Mutations in a nanobody designed against glutaredoxin

Glutaredoxin target: MIEIYGIPKEAYHCYGCISAMKLLDDLGIPYTLKPVFKQVGVDIIPDRDMIEELAGRLNSKSLRFVYPQIFINNEHIGGYKELRAIYDY

Starting nanobody: QVQLVESGGGLVQPGGSLRLSCAASGFTGSIDYFAWFRQAPGKEREGVSWLNSKTGRPTYVDSVKDRFTISRHNANNTVYLQMNMLKPEDTAIYYCAAFVIEPRPGSIVIDFYWGQGTQVTVSS

Structure prediction before any mutation:
């Protein structure tokens, strides 16, 4: 199971997030996007609950992260570069 | 040093009003969003209101809509929450928050800053 904590393109352009999802989509590999932004009214704002979930999984006292953050079978592998090294050799 | 300091909490009767203030200092870049969160006894922390700093557009959860107003003083990064028609269920610690979005090559960093909170108690 692959989980991607990432930024939806409606919020900000995140090349690593877009590229990770495209790589997996092109390979037909399923994944779950866990967006760190949420829709509130007409705005898309940071989702503190999702960011705190990520912090808990990384055992981090900080909420400051680089995106995307990717897990394979509950193991943190890093971001797009690490995903690509696994699947796009 | 980045700092968010809340003030203006207190004890008020149902139907009363309070104005919370949040002074933001030490930020080197612009703040993308301000927010107010609250945590009632025995409950999870919840978002109450957000202010998009770029557009000036406020957003509210339904339970406070038309009673609470988020606003900003243009000159000094002070954010307010005007709370009217207060109810016992509004009793909580209220937290100010700020979000800073930092673009990076191929990535985004989100910084989240959190105040110490100010107590609001609505009781007859």
């Amino acid at each position: 199971m692959i989980e991607i904590y990432g930024i939806p393109k409606e919020a900000y352009h995140c090349y690593g997030c877009i590229s990770a999802m495209k790589l997996l989509d092109d390979l037909g590999i399923p994944y779950t996007l866990k967006p760190v932004f949420k829709q509130v009214g007409v705005d898309i704002i940071p989702d503190r609950d999702m960011i705190e979930e990520l912090a808990g999984r990384l055992n981090s006292k900080s909420l400051r992260f680089v995106y995307p953050q990717i897990f394979i079978n509950n193991e943190h592998i890093g971001g797009y570069k690490e995903l690509r090294a696994i699947y796009d050799y | 040093q980045v700092q968010l300091v809340e003030s203006g909490g207190g004890l008020v009767q149902p139907g009363g009003s309070l104005r919370l203030s949040c002074a933001a200092s030490g930020f080197t870049g612009s703040i993308d969003y301000f927010a107010w969160f609250r945590q009632a006894p025995g409950k999870e922390r919840e978002g109450v209101s957000w202010l998009n700093s770029k557009t000036g557009r406020p957003t509210y959860v339904d339970s406070v809509k038309d009673r609470f107003t988020i606003s900003r003083h243009n000159a000094n990064n002070t954010v307010y929450l005007q709370m009217n028609m207060l109810k016992p269920e509004d009793t909580a610690i209220y937290y100010c928050a700020a979000f800073v979005i930092e673009p990076r090559p191929g990535s985004i960093v989100i910084d989240f800053y959190w105040g110490q909170g100010t107590q609001v108690t609505v009781s007859s």

The site on the target combines a largely hydrophobic surface, including I7, Y12, F37, P46 and Y67, with the charged residues D43, R48 and R64. The nanobody engages it mainly through CDR3, with further contacts from CDR1, CDR2 and the framework. Numbering is sequential along each chain rather than by an antibody scheme. All structures and binding outcomes here are computed, not measured. Each design mutates the best nanobody so far, called the reference, and is compared with it.

The first design is E102→W, which replaces a CDR3 glutamate that forms a salt bridge with target R64. The mutation is predicted to leave binding about the same, and it is not kept. The tryptophan only grazes R64, which suggests that the salt bridge is dispensable.

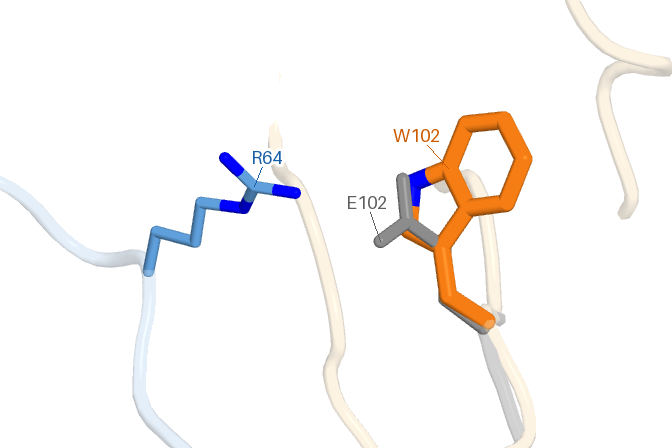
E102→W beside target R64, with the old side chain gray, the new one orange and target residues blue. The close-ups each come from a single predicted structure, whose polar contacts are dashed; some don't hold up in repeat predictions, and the text doesn't count them.

Next comes T59→D + G106→E + I110→F. In CDR2, T59 touches target V40. In CDR3, G106 makes a backbone hydrogen bond with target G16, and I110 sits against target F37, P46, I51 and Y67. Relative to the reference, the predicted interaction is weaker, and the set is dropped. No reliable bound structure emerges, so contacts cannot explain the loss or assign it to one mutation.

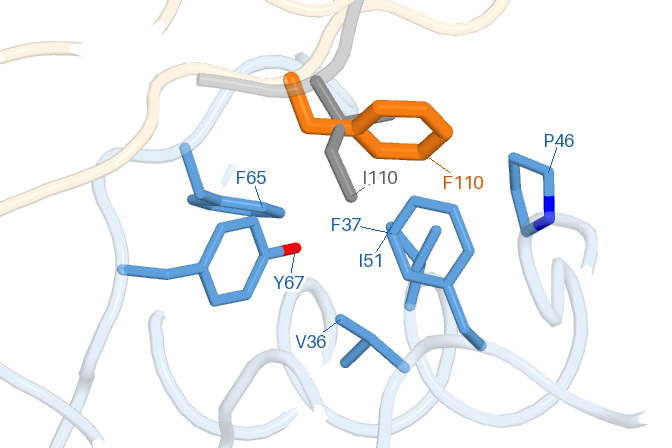
I110→F among target F37, P46, I51 and Y67.

Y33→R changes a CDR1 tyrosine that hydrogen-bonds to the backbone of target I44 and rests on I45 and P46. This binder is expected to hold about as well as the reference, which stays. The arginine trades those contacts for a salt bridge with target D43, apparently an even exchange.

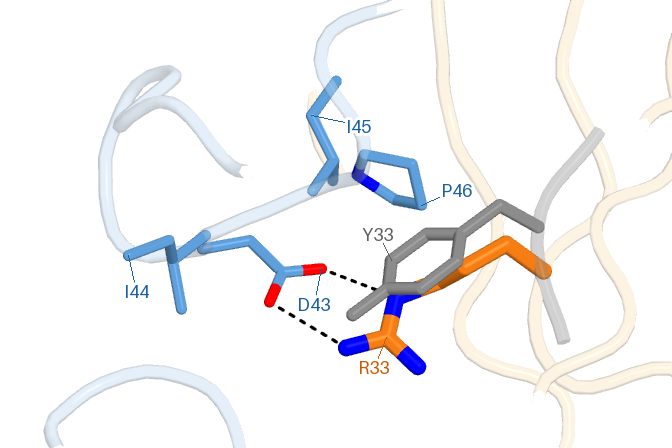
Y33→R near target D43, I44, I45 and P46.

W50→D removes a large CDR2 ring lying against target V40 and I45. The variant is predicted to bind about as strongly and is not adopted. The aspartate still reaches I45 but loses V40, so the ring's extra coverage seems to add little.

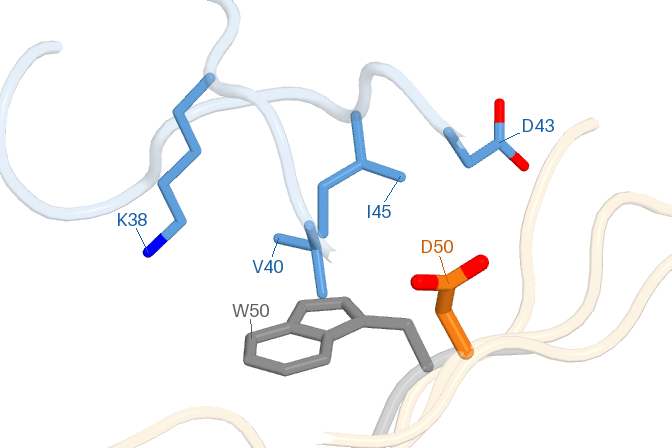
W50→D near target K38, V40, D43 and I45.

I108→D alters a CDR3 residue that nestles against target I7, Y12 and C14 and shares a backbone hydrogen bond with Y67. Computed binding diminishes, so isoleucine stays. The complex cannot be modelled with confidence, leaving no contacts to inspect, but placing a charge in this nonpolar spot is plausibly costly.

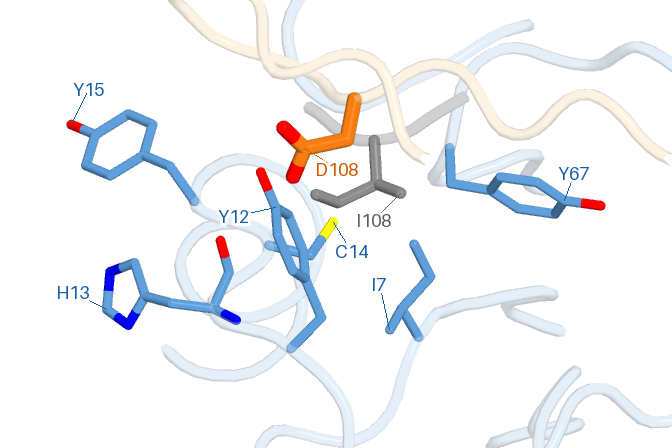
I108→D among target I7, Y12, C14 and Y67.

V109→T puts a hydroxyl on a CDR3 side chain that touches target R64 and V66. The modelled interaction is neither clearly stronger nor weaker, and valine remains. Threonine keeps the R64 contact and loses V66, and its similar branched shape may be enough.

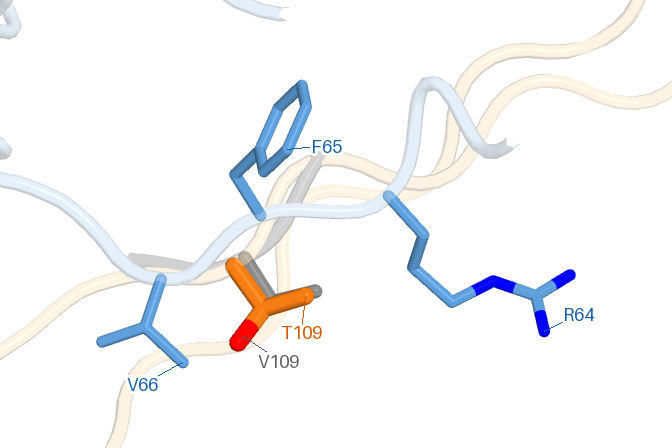
V109→T beside target R64, F65 and V66.

I101→G strips away a CDR3 side chain that contacts target Y12 and F37. The binder is predicted to stick about as well as the reference, and the mutation is set aside. Glycine hardly reaches Y12, but binder F99 now meets both target rings and may compensate.

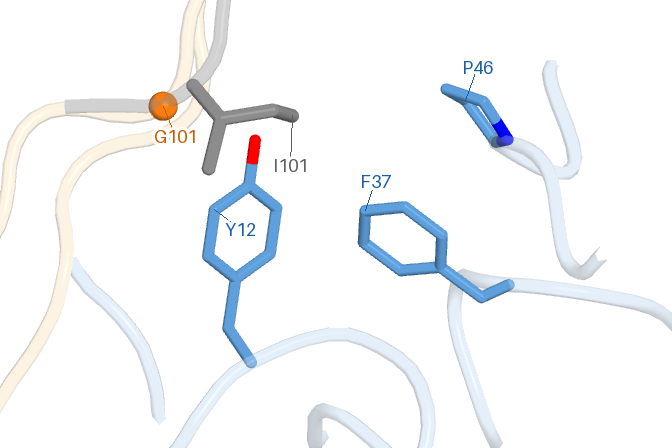
I101→G near target Y12, F37 and P46.

I101→F instead enlarges that same isoleucine beside target Y12 and F37. The variant is expected to bind more strongly and becomes the reference. The ring gives up F37 but spans target I7, Y12, I44, I45 and P46, while binder Y33 gains a hydrogen bond to target D43. Broader hydrophobic coverage is a likely reason for the gain.

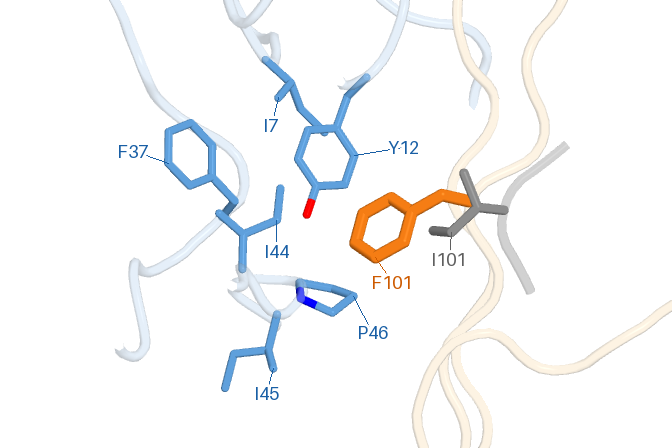
I101→F among target I7, Y12, F37, I44, I45 and P46.

Y33→N shortens the CDR1 tyrosine, which now leans on target D43 and hydrogen-bonds to it. Predicted binding falls, and tyrosine is retained. Asparagine only brushes target I45, binder N52 loses its own hydrogen bond to D43, and binder F101 loses target I7 and I44. Unlike the earlier arginine, asparagine may be too short to offer a replacement contact.

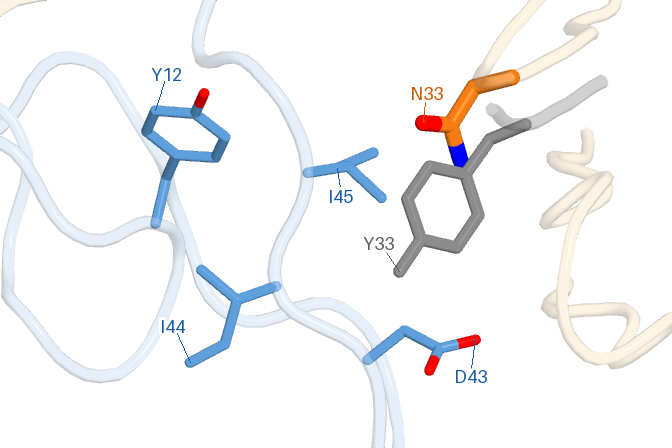
Y33→N near target Y12, D43, I44 and I45.

F99→M + E102→F + I110→F lies wholly in CDR3. In the reference, F99 touches target I45 and P46, E102 pairs with target R64, and I110 meets target I7, P46 and Y67. Together the mutations weaken the computed interaction and are discarded. M99 keeps only P46, F102 scarcely reaches R64, and F110 contacts target F37, P46, I51 and Y67. Binder F101 again loses target I7 and I44. The bulkier F110 may disturb its neighbors, although its effect is not isolated.

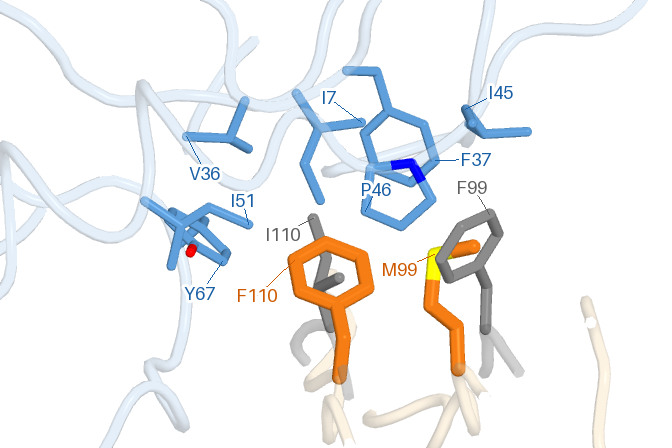
I110→F and F99→M near target F37, I45, P46, I51 and Y67.

F99→I + G106→D + I110→L starts from the same contacts at F99 and I110, and also changes the glycine bonded to the backbone of target G16. This binder is predicted to hold better than the reference, and all three mutations carry forward. I99 rests on target P46, while D106 keeps the G16 bond and adds contact with target Y15. L110 lies against target F37 and Y67 and makes a backbone hydrogen bond with F65. Binder Y33 also shifts from target D43 to F37 and P46. The loop may be better seated, but no single mutation can take the credit.

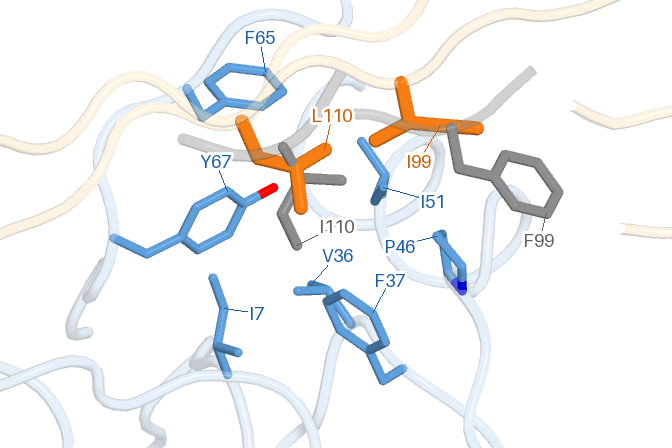
I110→L and F99→I near target F37, P46, F65 and Y67.

I108→H returns to the isoleucine lodged against target I7, Y12 and C14. Computed binding drops sharply, and the mutation is rejected. Histidine keeps the backbone bond with target Y67 and adds a hydrogen bond to the backbone of target H13, but loses Y12. The new bond probably cannot repay the cost of putting a polar ring in a hydrophobic site.

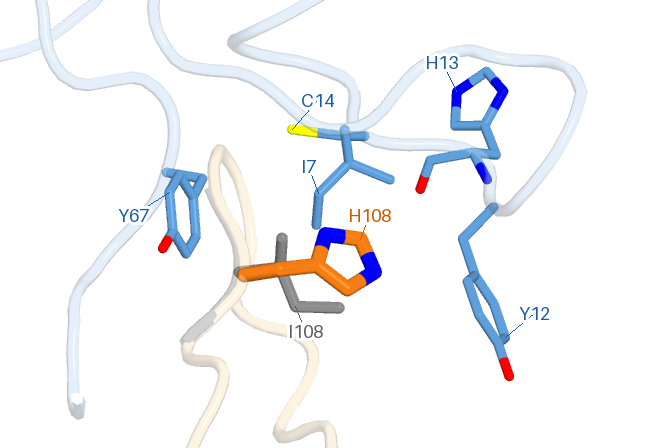
I108→H among target I7, Y12, H13, C14 and Y67.

D106→N + I108→T + L110→I changes the CDR3 stretch where D106 meets target Y15 and G16, I108 meets target I7, Y12 and C14, and L110 meets target F37, F65 and Y67. The predicted interaction is far weaker, so the reference stands. N106 loses the backbone bond with G16, T108 keeps the same partners, and I110 retains leucine's contacts while adding target I7. A smaller, more polar residue at 108 is a reasonable suspect, though the other mutations may contribute.

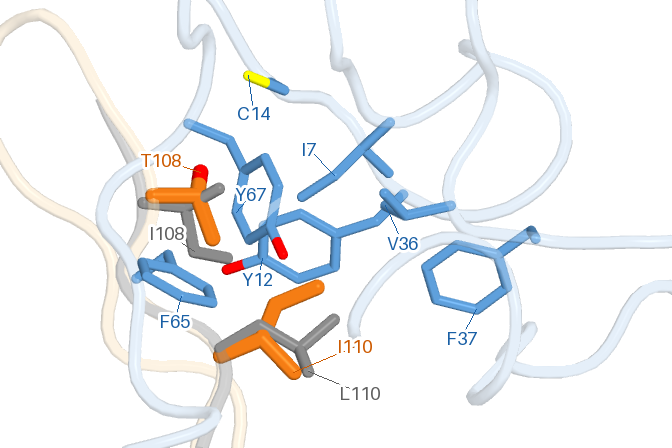
L110→I and I108→T near target I7, Y12, C14, F37, F65 and Y67.

F101→I restores the starting residue at a position where the phenylalanine now touches target Y12 and F37. The binder is expected to stick better than the reference and replaces it. I101 contacts only Y12, but binder Y33 gains target Y12 and binder L110 gains target I51. The preferred size at 101 seems to depend on its surroundings: with 99, 106 and 110 changed, a smaller side chain may let its neighbors settle closer.

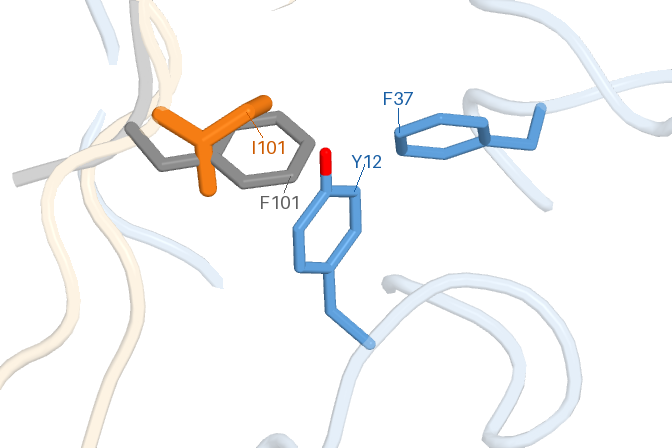
F101→I beside target Y12 and F37.

I108→F places a larger hydrophobic side chain where isoleucine meets target I7, Y12 and C14. The variant is predicted to bind far less strongly and is dropped. Phenylalanine keeps those partners and the backbone bond with target Y67, and adds target H13, while binder Y33 loses target Y12. These contacts do not explain so large a loss, but the site may be too confined for a ring.

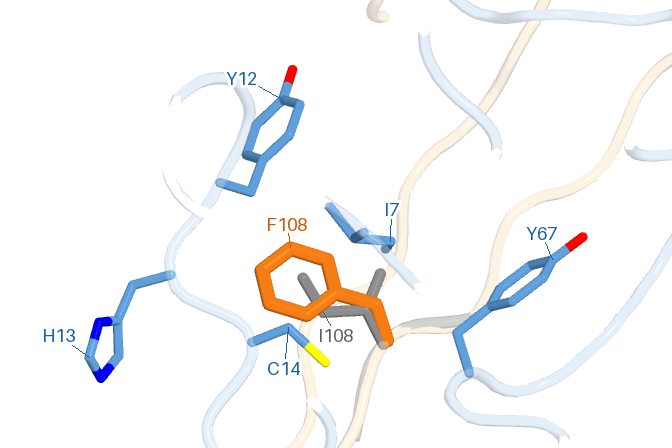
I108→F among target I7, Y12, H13, C14 and Y67.

D111→S removes the charge from a CDR3 aspartate that lies against target R64 and forms a salt bridge with it. The mutation boosts predicted binding and is kept. Serine stays against R64 and hydrogen-bonds to it, and binder F112 gains a backbone hydrogen bond with target L63, although binder L110 loses target I51. The smaller residue may let the backbones approach, outweighing the lost salt bridge.

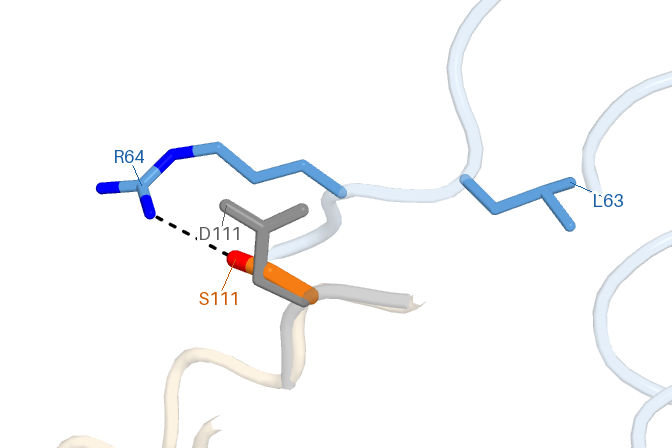
D111→S beside target L63 and R64.

The best design overall carries F99→I + G106→D + I110→L + D111→S and is predicted to bind far better than the start, with a confidently modelled interface. Its sequence is: QVQLVESGGGLVQPGGSLRLSCAASGFTGSIDYFAWFRQAPGKEREGVSWLNSKTGRPTYVDSVKDRFTISRHNANNTVYLQMNMLKPEDTAIYYCAAIVIEPRPDSIVLSFYWGQGTQVTVSS

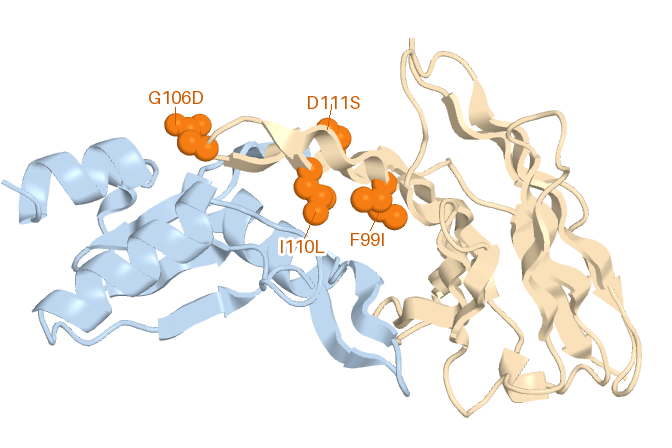
The final complex, with the target pale blue, the binder pale orange and side chains that differ from the start as orange spheres.

The predictions favor a CDR3 that runs along the target and makes backbone hydrogen bonds, from binder 106, 108, 110 and 112 to target G16, Y67, F65 and L63 respectively. The clearest side-chain preference is isoleucine at 108, against target I7, Y12 and C14. Aspartate, histidine and phenylalanine each fare worse there, as does a combination containing threonine. Binder I99, D106 and L110 are favored as a set, and in their company isoleucine is preferred to phenylalanine at 101. Phenylalanine at 110 deserves caution, since both combinations containing it lower predicted binding.

Near target R64, the predictions favor a small hydrogen-bonding serine at binder 111, and the salt bridge from binder 102 appears optional. Binder 33 seems to need a long side chain, so tyrosine is worth keeping and asparagine avoiding. Binder 50 and 109 each tolerate a more polar residue in the starting design, which makes them more promising places for variation than 108.